Side-chain edits in a nanobody modelled against the HigA antidote protein

The target was a HigA family addiction module antidote protein from Pseudomonadota: MGIRTEDLKTMDFSDIATGDRLSAVTPGDVLQDYLDGAGITAPRLAQAAGIPQARVSDILKGRRAMTADTALRLGRFFSTTPQFWMNLQSAYDLEIAENALGAELEGIRACGV

The starting nanobody (VHH) was: QVQLVESGGGLVQAGASLRLSCAASGSTSFSSNSILGWYRQAPGKQRELVAAIESGGDGANYADSVKGRFTISRDRAKNMVYLQMNSLKPEDTAVYYCNFLYIDGYRARRSWGQGTQVTVSS

Backbone model:
């Protein structure tokens, strides 16, 4: 894989070695970092923030999008803005969609100034 | 794209203090869309988030193991991030990495520093 990783002494190696092949950052990856730092489990977060446990699990695995409701709850719990979480989701969605659409987007003419 | 350089690590005795610094450079100043953070990795362990602060706000989040001992701060004018580490313990021994998680256009990106070693002897 490209970034990320992983060997103990080469943490930033992958983004240098492959240039433009950085992995997309998901809200779930970032949320996992916050859980690991706090030393709490996904079920504990679900209970503390009032988020269904299956929803937390699905977000962590990248199977479910971050919603505004969840972003507000995470912002309170982790002392971030809710916009931080929503912006991560928006960026992820746009990156995935742009990669899937590719050259099709270039065929769309701008409507003028 | 942001480049990060850490400094301030070293060998100290338990109970001592250290202050880590991270200088950020590049085309983008810190914005409200970014998280500035310190991670650490001890030998044989996974990297863990130690402290994080949103560049546009004053809220900080800390790993449970460092609460009350470590303080993250930033100086937006100088593009610096700091980690004040007080009451150091041998368990704090690790390579410490500065991390900047930001939105570049519509893509989320991470920048990592090269790391600075902190060793706390008993």
């Amino acid at each position: 894989m490209g970034i990320r990783t992983e060997d103990l002494k080469t943490m930033d190696f992958s983004d240098i070695a492959t240039g433009d092949r950085l992995s997309a950052v998901t809200p779930g990856d970032v949320l996992q970092d916050y859980l690991d730092g706090a030393g709490i489990t996904a079920p504990r977060l679900a209970q503390a923030a009032g988020i269904p446990q299956a929803r937390v699990s699905d977000i962590l695995k990248g199977r479910r999008a971050m919603t505004a409701d969840t972003a507000l709850r995470l912002g309170r719990f982790f002392s971030t803005t809710p916009q931080f979480w929503m912006n991560l989701q928006s960026a992820y969605d746009l990156e995935i969609a742009e990669n899937a659409l590719g050259a099709e987007l270039e065929g769309i003419r701008a409507c003028g100034v | 794209q942001v480049q990060l350089v850490e400094s301030g690590g070293g060998l100290v005795q338990a109970g001592a203090s250290l202050r880590l610094s991270c200088a950020a450079s590049g085309s983008t100043s810190f914005s409200s869309n970014s998280i500035l953070g310190w991670y650490r990795q001890a030998p044989g362990k996974q990297r863990e988030l130690v402290a994080a602060i949103e560049s546009g706000g004053d809220g900080a989040n800390y790993a449970d193991s460092v609460k009350g001992r470590f303080t993250i701060s930033r100086d937006r004018a100088k593009n610096m991030v700091y980690l004040q580490m007080n009451s150091l313990k041998p368990e704090d021994t690790a390579v410490y990495y500065c991390n900047f998680l930001y939105i570049d256009g519509y893509r989320a990106r991470r920048s990592w520093g090269q790391g600075t070693q902190v060793t706390v002897s008993s």

The site was largely helical. It included a nonpolar patch of target Val30, Phe84 and Leu88, the nearby Asp33 and Tyr34, a loop from Ser79 to Thr81, and a helix carrying Leu94, Glu95 and Glu98. Residues are numbered sequentially along each chain, without an antibody numbering scheme.

All structures and outcomes here were computed, so every statement about binding is a prediction and not a measurement. Each round made one edit to the current lead, the best design up to that point, and was compared with it.

1. The first round changed leucine 101 to proline in the binder's CDR3, where the leucine packed against target Val30, Phe84 and Leu88. The variant scored far below the current lead and was dropped. No reliable pose emerged. Proline has less reach and constrains the backbone, either of which could have disrupted the fit to this patch.

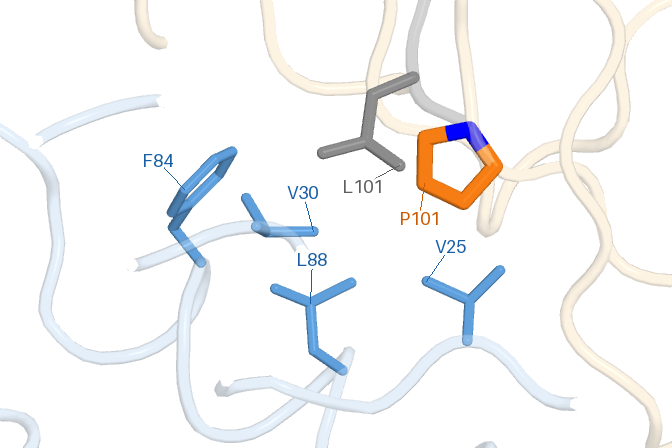
Leucine 101 to proline beside target Val30, Phe84 and Leu88, with the old side chain in gray, the new one in orange and target residues in blue. These views use one predicted model apiece and draw its polar contacts as dashes; a bond that most other predictions lack is treated as absent in the text.

2. The same contacts were tested by changing leucine 101 to phenylalanine. This design fell below the current lead, and again its pose was uncertain. Phenylalanine is also nonpolar, so the likely difficulty was fitting a larger, rigid ring into the space.

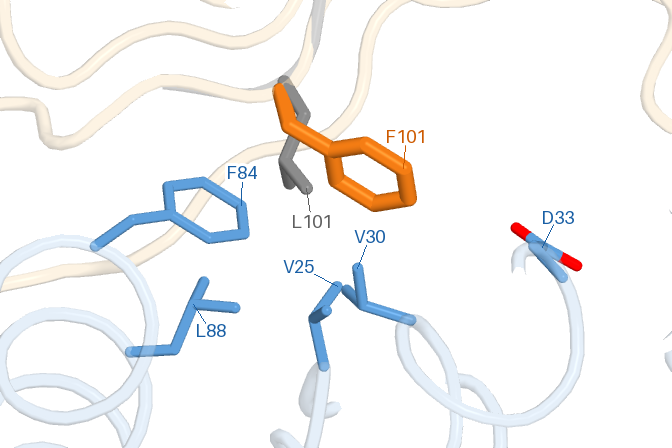
Leucine 101 to phenylalanine, with target Val30, Asp33, Phe84 and Leu88.

3. Next came tyrosine 106 to glutamate in CDR3. The tyrosine lay against target Leu94, Glu95 and Glu98 and hydrogen-bonded to Glu98. The result scored below the current lead. Glu106 touched only Leu94, while binder Arg107 lost its salt bridge to target Glu95 and its hydrogen bond to target Asn99. The acidic helix probably repelled the added negative charge.

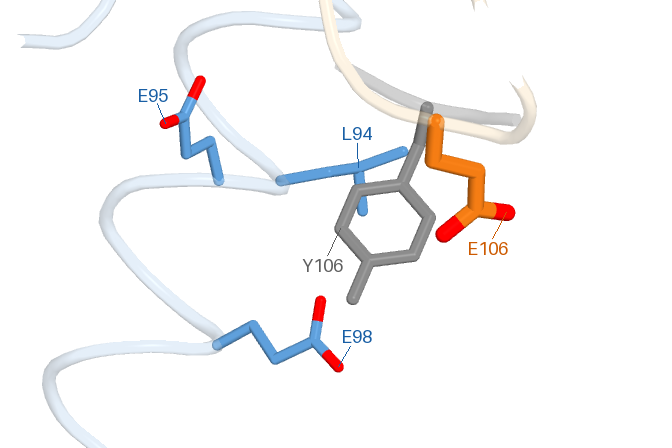
Tyrosine 106 to glutamate, with target Leu94, Glu95 and Glu98.

4. In CDR2, the edit was glycine 59 to leucine, at a position that only grazed target Ser79. It scored above the current lead and was carried forward. The leucine packed along target Ser79, Thr80 and Thr81, apparently covering loop surface that glycine, with no side chain, had left open.

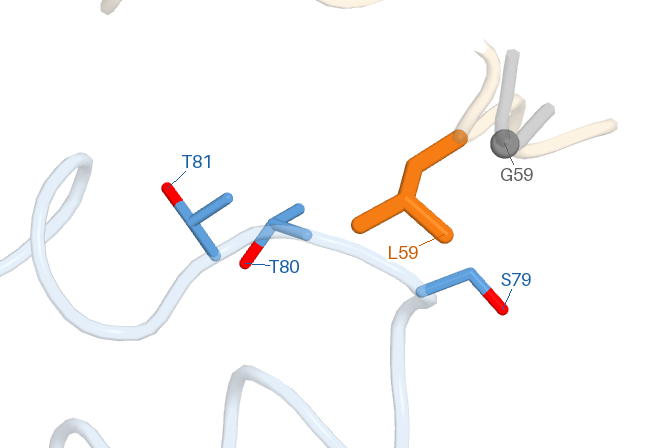
Glycine 59 to leucine, with target Ser79, Thr80 and Thr81.

5. This round changed tyrosine 106 to methionine, replacing a ring that now contacted target Leu94 and Glu98 and hydrogen-bonded to the latter. The design came in below the current lead. Methionine kept both packing contacts but could not supply the hydrogen bond, which may have mattered in this setting.

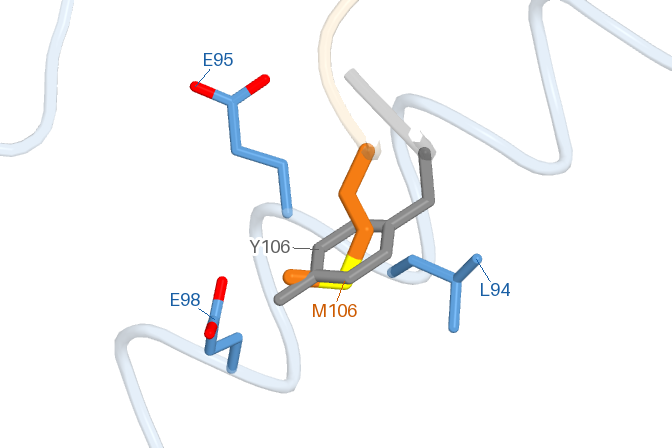
Tyrosine 106 to methionine, with target Leu94, Glu95 and Glu98.

6. At a CDR3 position resting on target Val25, the edit was alanine 108 to isoleucine. It scored about level with the current lead and was not retained. Isoleucine additionally reached target Pro27 and Leu88, and the pose shifted. Binder Ile103 gained packing on target Leu88, and binder Tyr106 on target Glu95. However, binder Leu101 left Leu88, and binder Arg107 and Arg109 lost salt bridges to target Glu98 and Glu95, respectively. Gains and losses seem to have cancelled.

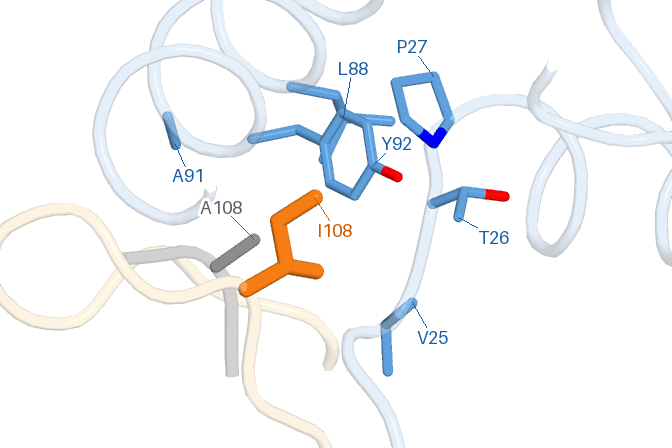
Alanine 108 to isoleucine, with target Val25, Pro27 and Leu88.

7. The following edit was glutamate 54 to serine in CDR2. The glutamate packed on target Thr81 and hydrogen-bonded to both its side chain and its backbone. The variant landed far below the current lead. It could not be placed with confidence, perhaps because serine was too short to reach the target loop.

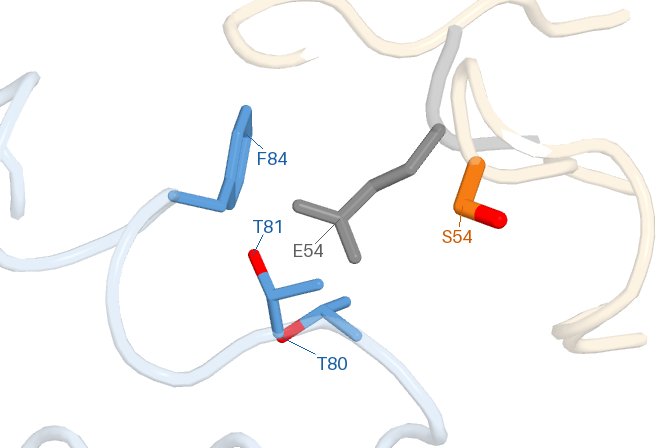
Glutamate 54 to serine, with target Thr80, Thr81 and Phe84.

8. In CDR1, the round changed isoleucine 35 to glutamine, where the isoleucine leaned on target Phe84. This design scored above the current lead and replaced it. Glutamine preserved that packing and added a hydrogen bond to target Tyr34. Its methylene groups and amide tip plausibly suited a spot offering both an aromatic surface and a polar partner.

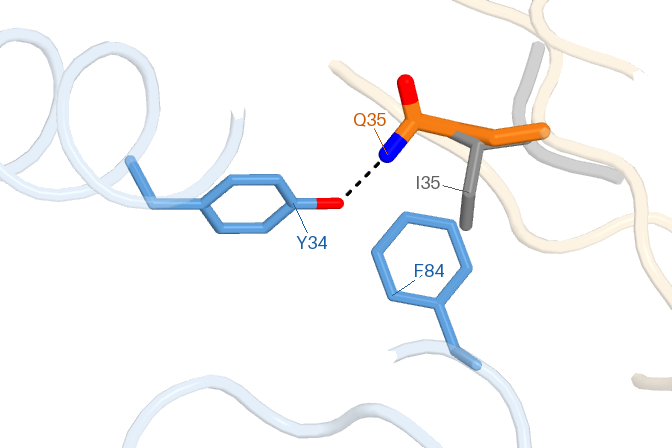
Isoleucine 35 to glutamine, with target Tyr34 and Phe84.

9. The CDR3 edit isoleucine 103 to leucine concerned a residue in marginal contact with target Asn87 and Ala91. It scored much like the current lead, which stayed in place. Leucine merely brushed Ala91, so the branching of this side chain probably mattered little.

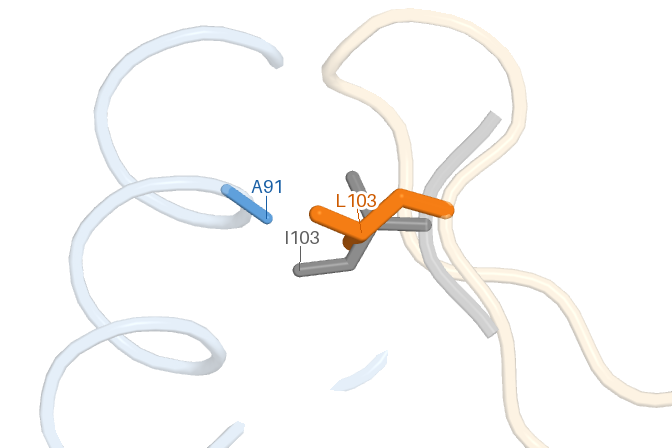
Isoleucine 103 to leucine near target Ala91, with the old binder superimposed on the new pose.

10. Further along CDR3, the round changed arginine 110 to tyrosine. The arginine formed a salt bridge with target Asp33. The outcome was below the current lead. Tyrosine packed on target Val25 instead, a contact that apparently did not compensate for losing an ion pair.

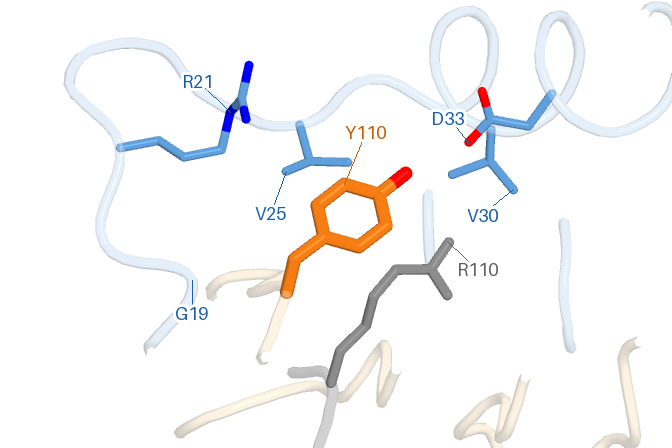
Arginine 110 to tyrosine, with target Arg21, Val25 and Asp33.

11. The next edit, asparagine 61 to glutamine, lengthened a CDR2 side chain that packed on target Tyr34 and hydrogen-bonded to the backbone of target Phe78. It scored below the current lead. The Tyr34 contact survived but the hydrogen bond did not, suggesting that the extra methylene moved the amide out of position.

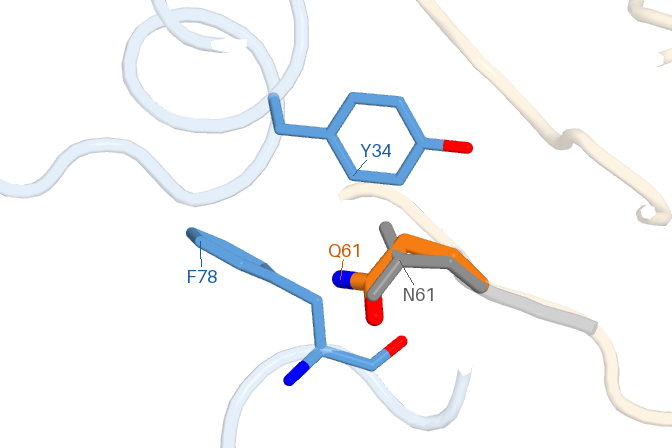
Asparagine 61 to glutamine near target Tyr34 and Phe78, with the old binder superimposed on the new pose.

12. This round changed glutamate 54 to methionine. The glutamate hydrogen-bonded to the side chain and backbone of target Thr81, and packed on Thr81 and Phe84. The variant scored above the current lead and was adopted. Methionine packed on target Thr80, Thr81 and Phe84 without those hydrogen bonds, and binder Asn33 lost its own bond to target Asn87. Taken with serine, this suggested that length and packing mattered more than polarity, and methionine may also have avoided the cost of partly burying a charge.

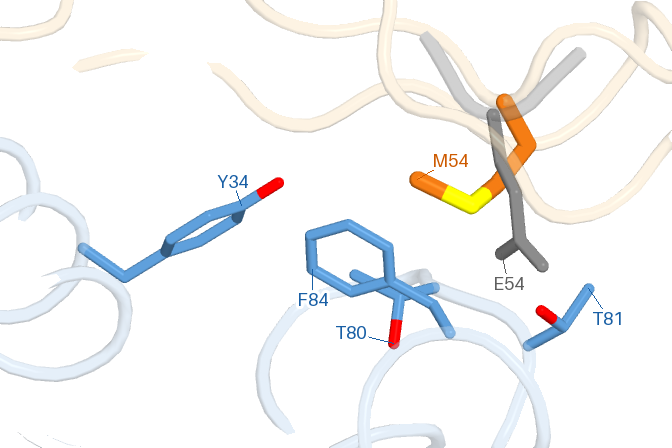
Glutamate 54 to methionine near target Thr80, Thr81 and Phe84, with the old binder superimposed on the new pose.

13. The edit glutamine 35 to leucine replaced a side chain that packed on target Tyr34 and Phe84 and hydrogen-bonded to Tyr34. The design scored far below the current lead. Leucine touched both rings but made no hydrogen bond. The pose shifted, separating binder Asn33 from target Gln83 and binder Met54 from target Thr81. As isoleucine had also ranked lower, the amide probably helped to position the binder.

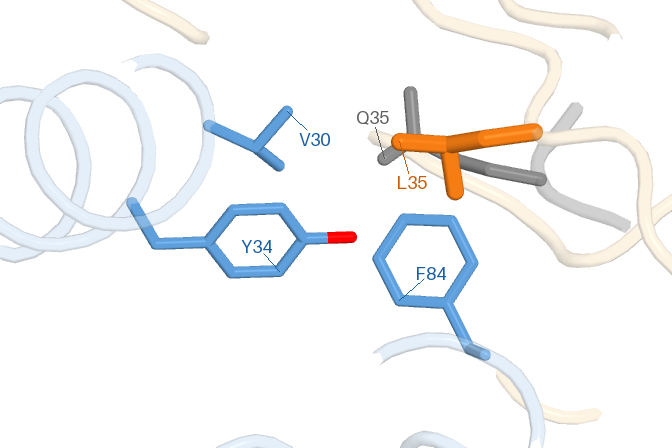
Glutamine 35 to leucine, with target Val30, Tyr34 and Phe84.

14. The edit tyrosine 106 to methionine was repeated on the newer design, where the tyrosine still packed on target Leu94 and Glu98 and hydrogen-bonded to Glu98. This time it scored roughly even with the current lead, and it was not kept. Methionine touched only Leu94. The contacts did not explain the difference from round 5, leaving the value of the hydrogen bond uncertain.

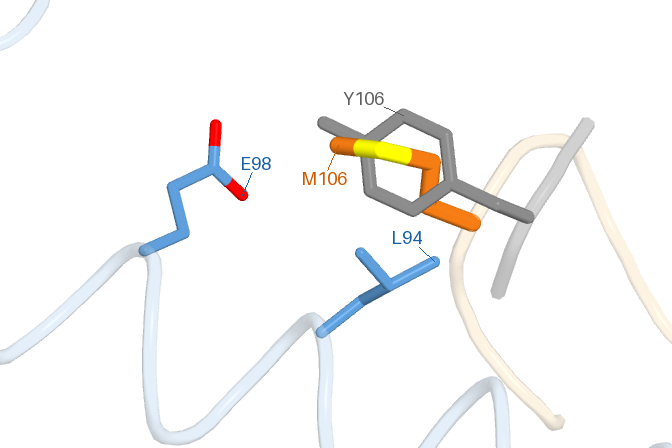
Tyrosine 106 to methionine, with target Leu94 and Glu98.

15. Next door, the edit was arginine 107 to lysine. The arginine packed on target Glu95 and formed salt bridges with Glu95 and Glu98. The variant scored on a par with the current lead and was set aside. Lysine kept the packing and the Glu98 bridge, though it lay near the like-charged target Arg21. Either positive side chain seemed adequate against this acidic helix.

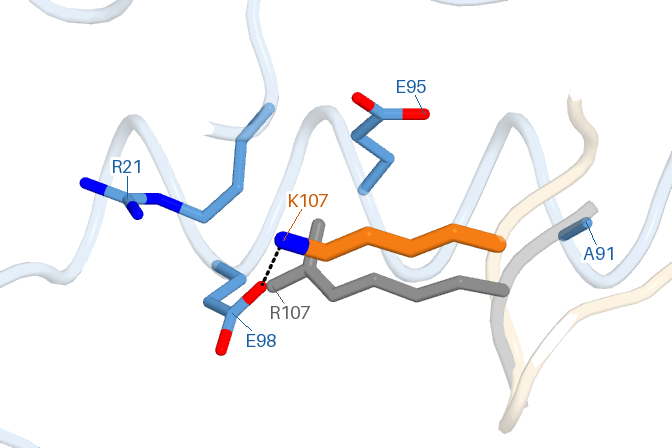
Arginine 107 to lysine, with target Arg21, Glu95 and Glu98.

16. Changing arginine 110 to glutamate reversed the charge of the residue paired with target Asp33. The design scored about the same as the current lead, so the arginine remained. Glutamate formed a salt bridge with target Arg21 instead. With partners of both signs in reach, one ion pair could apparently substitute for another, an option that tyrosine had lacked.

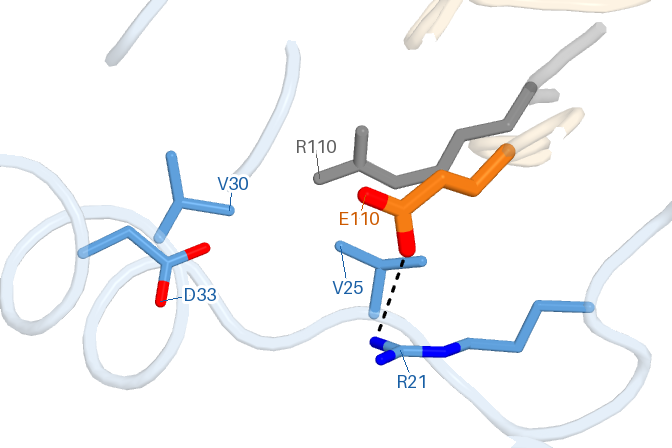
Arginine 110 to glutamate, with target Arg21 and Asp33.

17. The edit asparagine 61 to glycine removed a side chain that packed on target Tyr34 and Phe78 and hydrogen-bonded to the Phe78 backbone. It scored below the current lead. Glycine only skimmed target Phe78 and Ser79, and the pose moved. Both replacements at this position had lost the hydrogen bond, which suggested that asparagine had the length to make it.

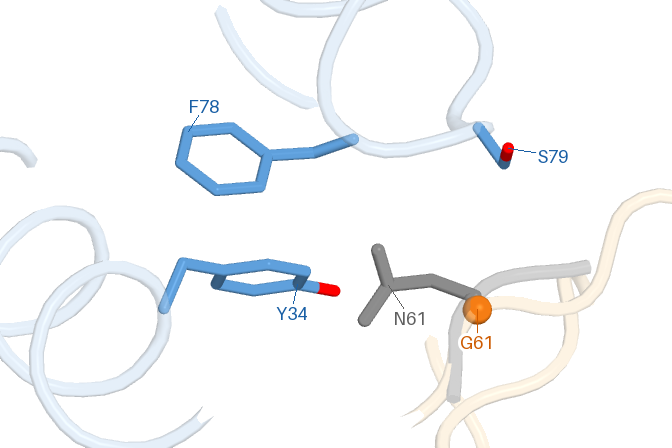
Asparagine 61 to glycine, with target Tyr34, Phe78 and Ser79.

18. This round changed leucine 101 to aspartate, at the contact with target Val30, Phe84 and Leu88. The variant ranked below the current lead. Aspartate retained only Phe84. Elsewhere, binder Arg110 gained packing on target Val25, and binder Asp64 lost packing on target Ala38. A short, charged side chain was probably a poor match for the nonpolar patch.

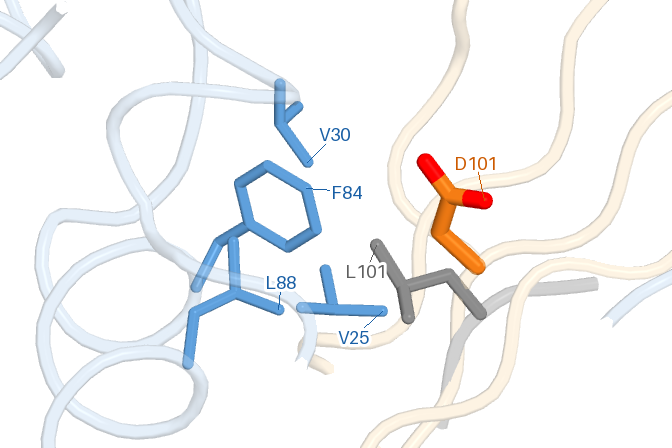
Leucine 101 to aspartate, with target Val30, Phe84 and Leu88.

19. In CDR1, the edit serine 31 to aspartate involved a residue with no consistent target contact. It scored about level with the current lead and was not adopted. The aspartate just reached target Asn87, and was presumably too peripheral to matter.

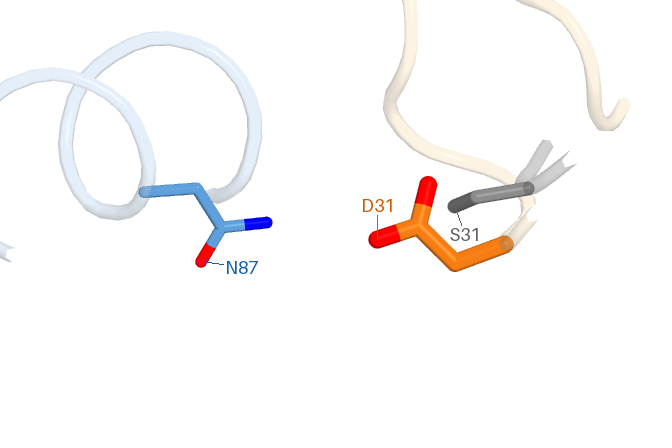
Serine 31 to aspartate, with target Asn87.

The best design overall was that of round 12, which combined glycine 59 to leucine, isoleucine 35 to glutamine and glutamate 54 to methionine. It scored far above the starting nanobody, and its interface was predicted with confidence.

Its sequence was: QVQLVESGGGLVQAGASLRLSCAASGSTSFSSNSQLGWYRQAPGKQRELVAAIMSGGDLANYADSVKGRFTISRDRAKNMVYLQMNSLKPEDTAVYYCNFLYIDGYRARRSWGQGTQVTVSS

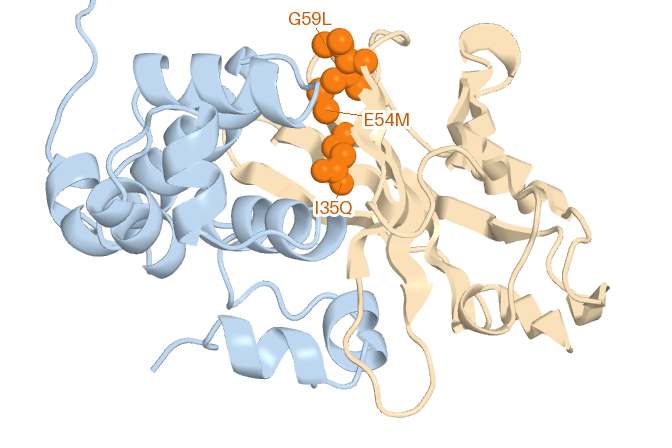
The final complex, with the target in pale blue, the binder in pale orange and side chains that differ from the start as orange spheres.

Several unedited binder residues also contributed to the modelled interface, although their preferences went untested. In the framework, Tyr39 hydrogen-bonded to target Asp33, Leu49 packed on target Asp33 and Tyr34, and Asp64 made a backbone hydrogen bond with target Gly37. Binder Tyr97 and Trp112 both lay against target Phe13.

For this target, the predictions favored nonpolar packing held in place by well-positioned amides. They favored leucine at binder position 101 against target Val30, Phe84 and Leu88, and sizeable nonpolar side chains, methionine at 54 and leucine at 59, along the target's Ser79 to Thr81 loop. Glutamine was preferred at 35 to bond with target Tyr34, and asparagine at 61 to bond with the target's Phe78 backbone. Facing the acidic helix, tyrosine was the safest choice at 106, and either arginine or lysine served at 107. Position 110 accepted either charge, pairing with target Asp33 or Arg21, while the edits at 31, 103 and 108 made little difference. The predictions argued against proline, phenylalanine or aspartate at 101, a short side chain at 54, a purely nonpolar one at 35, lengthening or removing the side chain at 61, a negative charge at 106, and an uncharged ring at 110.